# Reading the interface between a nanobody and ParE

Our target is the bacterial plasmid stabilization protein ParE.

Target sequence: MSFPYTFSPAVQADIARILETSEEEFGPAARLRYAALINTALSDIAANPYRVESRAWPELGRGARSWHLQLSRERARTPTGMVSQPRHIIFYRIEAGVVIIERVLHERQDLRRKFAR

Starting nanobody, numbered sequentially along its chain: DVQLVESGGGLVQPGGSLRLSCAASGFTSSIRAMSWFRQAPGKEREFIGAIFVVVGYTYYAVSEKGRFTISRDNSKNTLYLQMNSLRPEDTAVYYCAAGKETSDIGNPDDYDYWGQGTLVTVSS

Every structure and binding effect here is computed, and none is measured.

## CDR2 and the target's helical face

We begin with the binder's Phe52 to Ile. This CDR2 ring lies against the target's Leu32, Ala35, Ala36 and Asn39. For binding, the edit presumably makes the mutant inferior to the reference, our best design so far. The mutant cannot be placed reliably on ParE, perhaps because a branched side chain cannot cover the helix as a flat ring does.

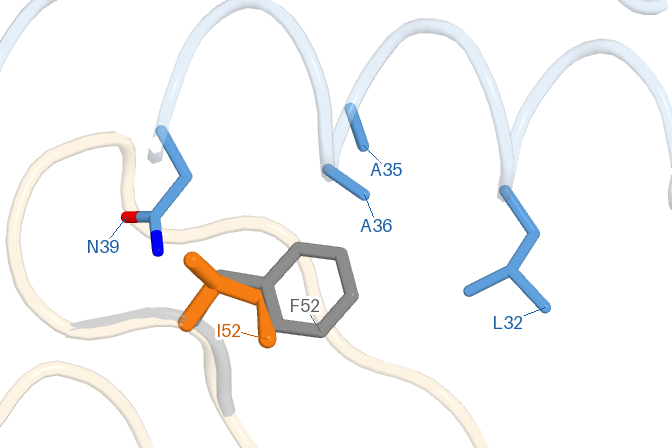
Phe52 to Ile, overlaid on the reference pose, with the old side chain gray, the new one orange, and target Leu32, Ala35, Ala36 and Asn39 blue. These views use one predicted model apiece and draw its polar contacts as dashes; a bond that most other predictions lack is treated as absent in the text.

Now take Tyr57 to Phe, where the binder rests on the target's Arg31, Leu32 and Ala35. The modelled interface is about as stable as before, so the reference stays. Phenylalanine keeps those contacts, suggesting that the hydroxyl adds little, while the binder's Ser103 settles against target Arg77.

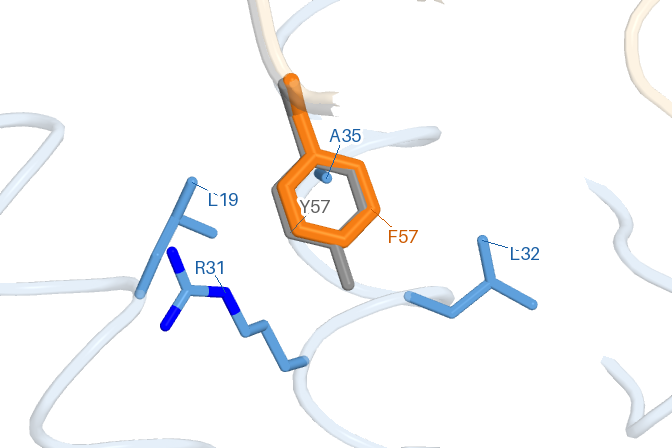
Tyr57 to Phe beside target Leu19, Arg31, Leu32 and Ala35.

Next comes Val54 to Thr. The binder's valine touches the target's Tyr5, Asn39 and Leu42, and its backbone hydrogen-bonds to that asparagine. With threonine in place, predicted binding is about the same, and we keep valine. The similarly shaped threonine retains the backbone bond and most of the packing, and its added hydrogen bonds to target Asn39 may only repay the cost of burying a hydroxyl.

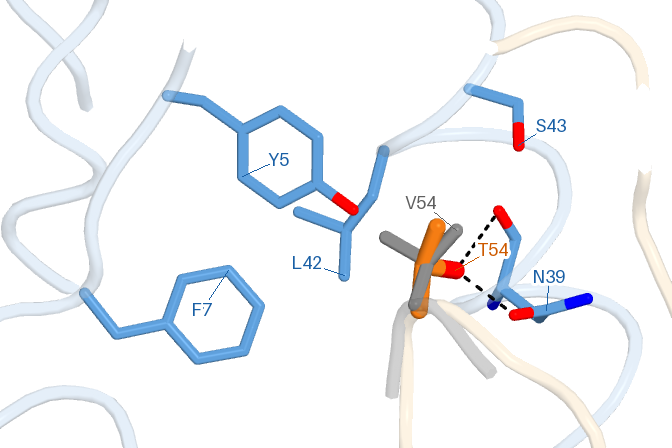
Val54 to Thr among target Tyr5, Asn39 and Leu42.

## The CDR3 edge and the CDR2 tip

Over in the binder's CDR3, consider Ser103 to Thr. Serine only grazes the target's loop at Arg77, Thr78 and Pro79. The edit is predicted to make a superior binder, and this mutant becomes the reference. Threonine meets target Ala76 and hydrogen-bonds to the backbone of target Arg77, so its extra methyl may both add packing and orient the hydroxyl.

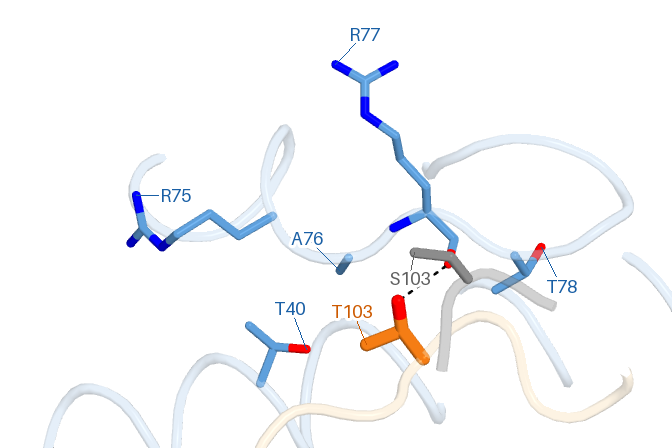
Ser103 to Thr near target Ala76, Arg77 and Thr78.

Back in CDR2, Val53 to Leu changes a binder residue that hardly reaches the target's Asn39. The computed interface is less stable, so valine stays. No dependable bound arrangement emerges, and the old contacts do not explain the loss.

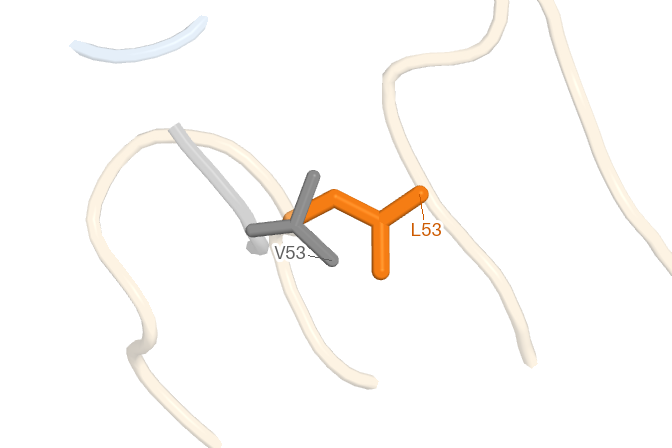
Val53 to Leu, with no target residue close enough to draw.

What about Val54 to Pro? Recall that this binder valine sits against the target's Tyr5 and Leu42, with a backbone hydrogen bond to target Asn39. With proline there, the mutant is expected to bind worse, and we set it aside. Its position on ParE is uncertain, but proline has no amide hydrogen to donate and restricts the backbone, either of which could disturb that bond.

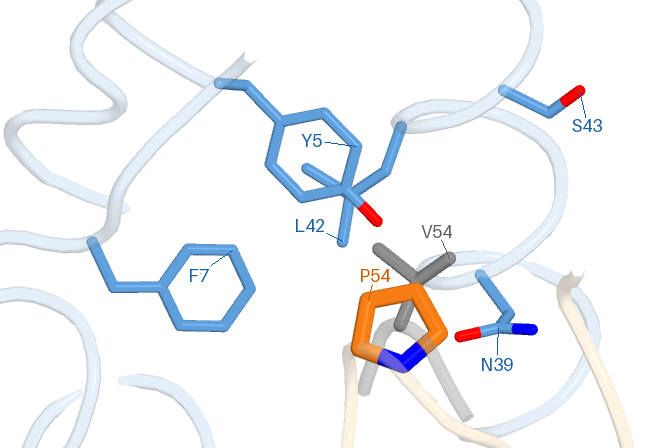
Val54 to Pro with target Tyr5, Asn39 and Leu42.

Thr103 to Gly removes the binder side chain that meets the target's Ala76 and the backbone of its Arg77. Predicted binding is on par with the reference, which keeps threonine. Glycine only brushes target Arg77, but the binder's Thr102 now touches target Ala36 and hydrogen-bonds to target Asn39 and Thr40. The loop seems able to compensate through a neighbor.

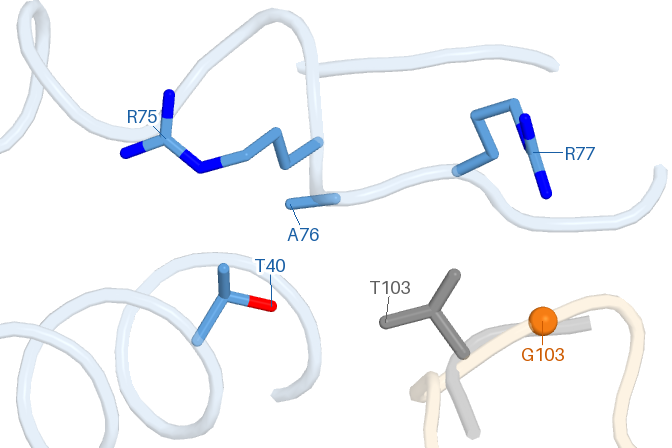
Thr103 to Gly near target Thr40, Arg75, Ala76 and Arg77.

## The target's nonpolar patch and its surroundings

We turn to Tyr59 to Arg, where the binder's ring leans on the target's Leu32. The interface is predicted to be far less stable, and tyrosine stays. The mutant has no convincing placement. A flexible, charged side chain is probably a poor substitute for a ring covering leucine.

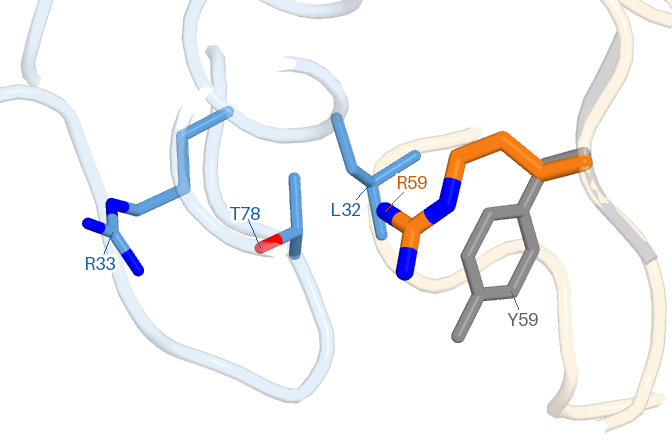
Tyr59 to Arg, overlaid on the reference pose, with target Leu32, Arg33 and Thr78.

Now consider Val55 to Tyr. This binder valine nestles among the target's Ile15, Ile38 and Asn39, with a backbone hydrogen bond to the asparagine. With tyrosine in place, modelled binding is far worse, so we keep valine. We have no trustworthy new contacts to read, but the space may be too tight for a ring.

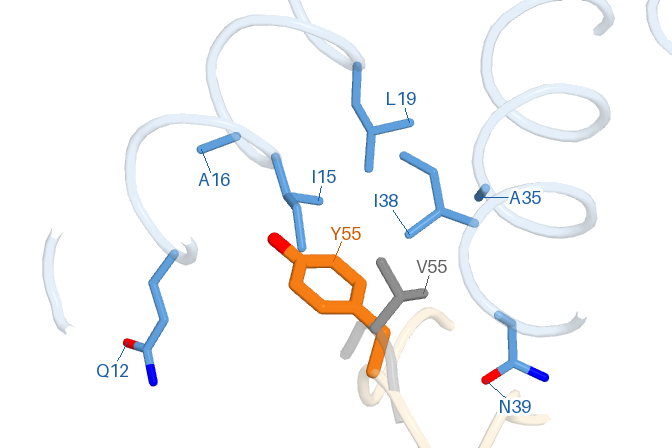
Val55 to Tyr among target Ile15, Leu19, Ile38 and Asn39.

The next mutant combines Arg32 to Glu, Val55 to Ala and Tyr57 to Leu. In the reference, the binder's Arg32, in CDR1, hydrogen-bonds to target Ser2 and Ser43 and, through its backbone, Asn39. Its Val55 meets target Ile15, Ile38 and Asn39, and its Tyr57 covers target Leu19, Arg31, Leu32 and Ala35.

Together the edits are predicted to make a far inferior binder, and none is kept. No clear binding mode remains. Reversed charge and reduced packing could both contribute, but we cannot separate them.

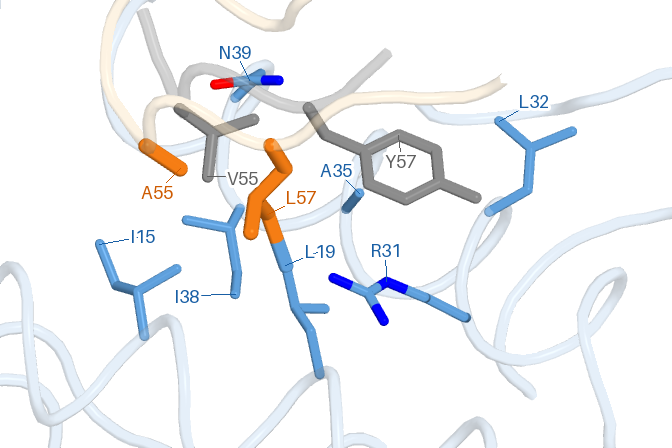
Tyr57 to Leu and Val55 to Ala with target Ile15, Leu19, Arg31, Leu32, Ala35 and Ile38.

Another combination brings Phe52 to His, Thr103 to Ile and Asp104 to Met. The binder's phenylalanine covers the target helix from Leu32 to Asn39, its threonine engages target Ala76 and Arg77, and its aspartate skims target Arg77 and Pro79. The computed interface is far less stable, and the reference stands. The bound geometry is unresolved. A more polar ring or a lost hydroxyl might matter, though no single edit can take the blame.

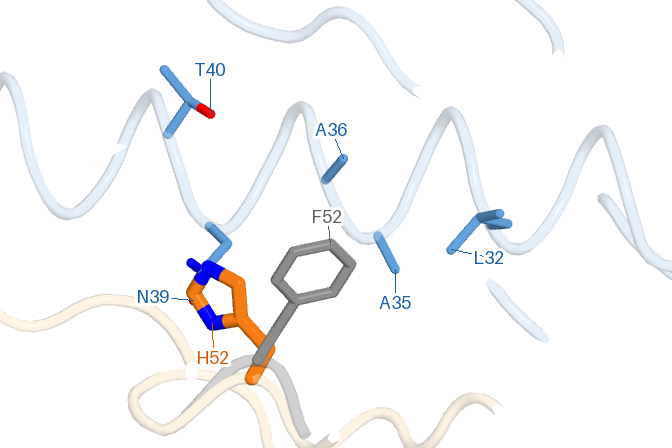
Phe52 to His, overlaid on the reference pose, with target Leu32, Ala35, Ala36 and Asn39.

Val55 to Asn returns us to the binder's contact with target Ile15, Ile38 and Asn39. With asparagine there, the mutant is expected to bind far worse, so valine remains. It finds no reliable seat on ParE. Taken with the tyrosine result, this suggests a site that needs something both compact and nonpolar.

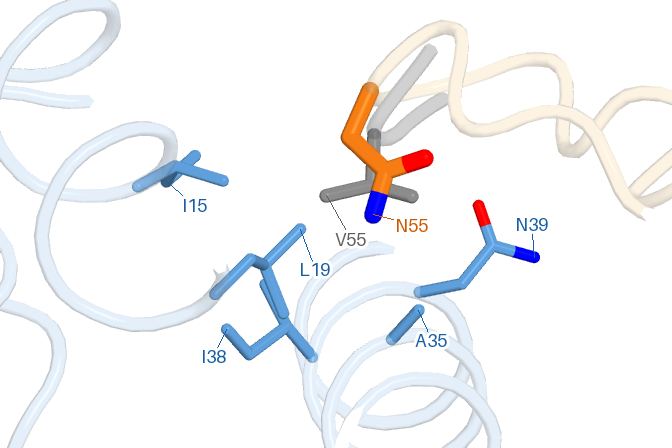
Val55 to Asn, overlaid on the reference pose, with target Ile15, Ile38 and Asn39.

## Either side of the target's Asn39

Now we have Val54 to Phe, at the binder's contact with target Tyr5, Asn39 and Leu42. In predicted binding, this mutant is far superior, and it becomes the reference. The ring keeps those partners and the backbone hydrogen bond, and also reaches target Ser43, probably filling space that valine and threonine leave open. Meanwhile the binder's Arg32 forms a salt bridge with target Asp44, though it also approaches the positive charge of target Arg75.

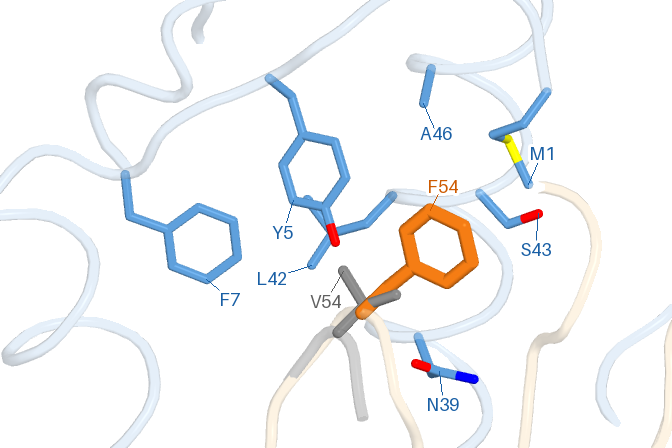
Val54 to Phe among target Tyr5, Phe7, Asn39, Leu42 and Ser43.

Next door is Val53 to His, where the binder has only glancing contact with the target's Tyr5 and Asn39. The modelled interface is less stable, and we keep valine. Histidine touches the same residues just as lightly, so contacts offer no explanation. Since leucine also loses here, a small, beta-branched residue may help shape the loop.

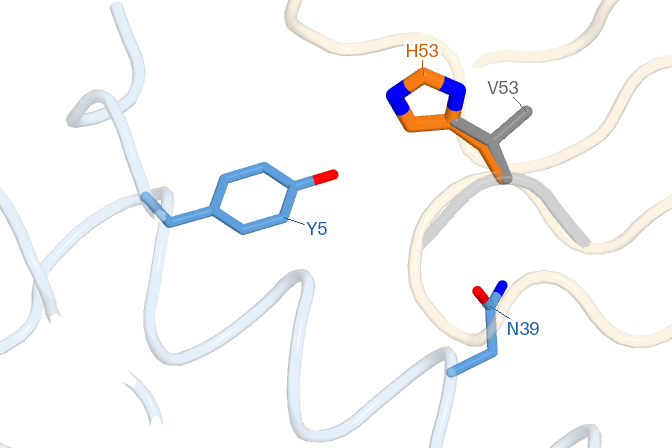
Val53 to His near target Tyr5 and Asn39.

Tyr57 to Ile replaces the binder ring now lying on target Leu19, Arg31 and Ala35. With isoleucine in place, expected binding is about the same, and the reference is unchanged. Isoleucine retains only the leucine contact, but the binder's Tyr59 picks up target Ala35, which may make up the difference.

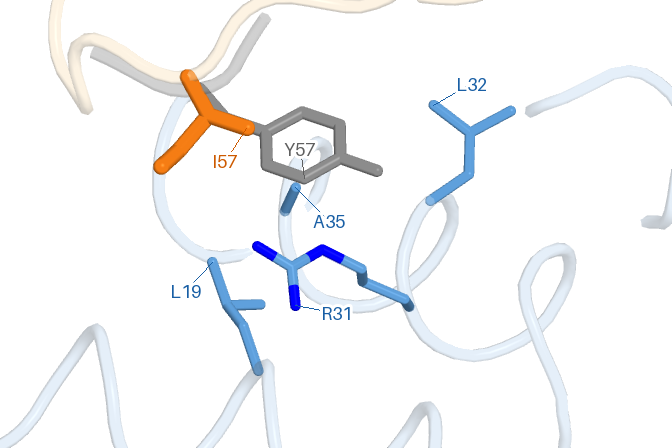
Tyr57 to Ile beside target Leu19, Arg31, Leu32 and Ala35.

Consider Ser30 to Thr, Arg32 to Tyr and Thr103 to Asn together. The binder's Ser30 has no lasting target contact. Its Arg32 bonds with target Asn39, Ser43 and Asp44 while sitting near target Arg75, and its Thr103 engages target Ala36, Ala76 and Arg77. These edits are predicted to make a superior binder, and all three enter the reference.

The binder's new Tyr32 keeps the backbone bond to target Asn39, lies against that residue and target Thr40, and hydrogen-bonds to the target's Thr40 and Ala36 backbone. The binder's Thr30 still has no steady partner, and its Asn103 only skims the target's loop. Trading a salt bridge with nearby repulsion for neutral packing could explain the gain, but no mutant isolates that edit.

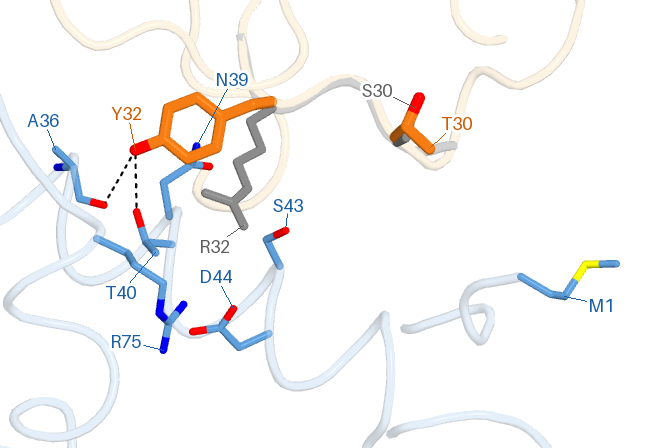
Arg32 to Tyr and Ser30 to Thr with target Ala36, Asn39, Thr40, Asp44 and Arg75.

Now take Phe54 to Pro. The binder's ring touches target Tyr5, Asn39, Leu42 and Ser43, and its backbone bonds to the asparagine. The predicted interface is far less stable, so phenylalanine stays. Proline still meets target Asn39 and Leu42 but loses the other contacts and the hydrogen bond. Both side-chain reach and backbone chemistry appear to matter here.

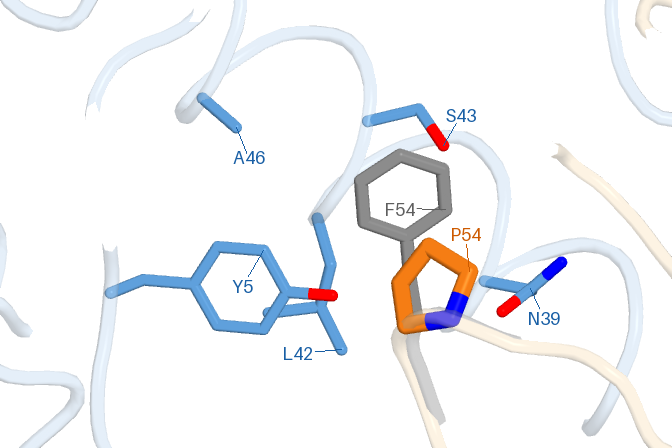
Phe54 to Pro among target Tyr5, Asn39, Leu42 and Ser43.

## The interface as a whole

Our best design carries Ser30 to Thr, Arg32 to Tyr, Val54 to Phe and Ser103 to Asn. Its interface is modelled with confidence, and it is predicted to bind far better than the start.

Final sequence: DVQLVESGGGLVQPGGSLRLSCAASGFTSTIYAMSWFRQAPGKEREFIGAIFVFVGYTYYAVSEKGRFTISRDNSKNTLYLQMNSLRPEDTAVYYCAAGKETNDIGNPDDYDYWGQGTLVTVSS

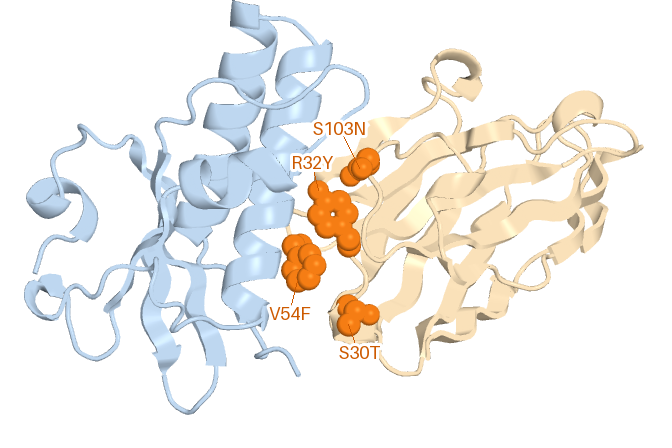
The whole final complex, with the target pale blue, the binder pale orange, and side chains that differ from the start as orange spheres.

So what does ParE want from a binder? The predictions favor a largely nonpolar CDR2 laid along its helical face, with the backbones of binder positions 32, 54 and 55 hydrogen-bonded to target Asn39. On the binder, they favor phenylalanine at 52 and 54, compact valines at 53 and 55, and tyrosine at 59. The ring at 54 gives the clearest gain from a single edit.

There is more freedom at binder position 57, where tyrosine, phenylalanine and isoleucine fare similarly, and at 103, where threonine beats serine but glycine matches threonine. Tyrosine at 32 looks suitable, though its support comes only from a combined mutant.

The predictions argue against proline at binder position 54, leucine or histidine at 53, isoleucine at 52 and arginine at 59. They also strongly disfavor a bulky or polar side chain at 55, where the binder meets the target's two isoleucines.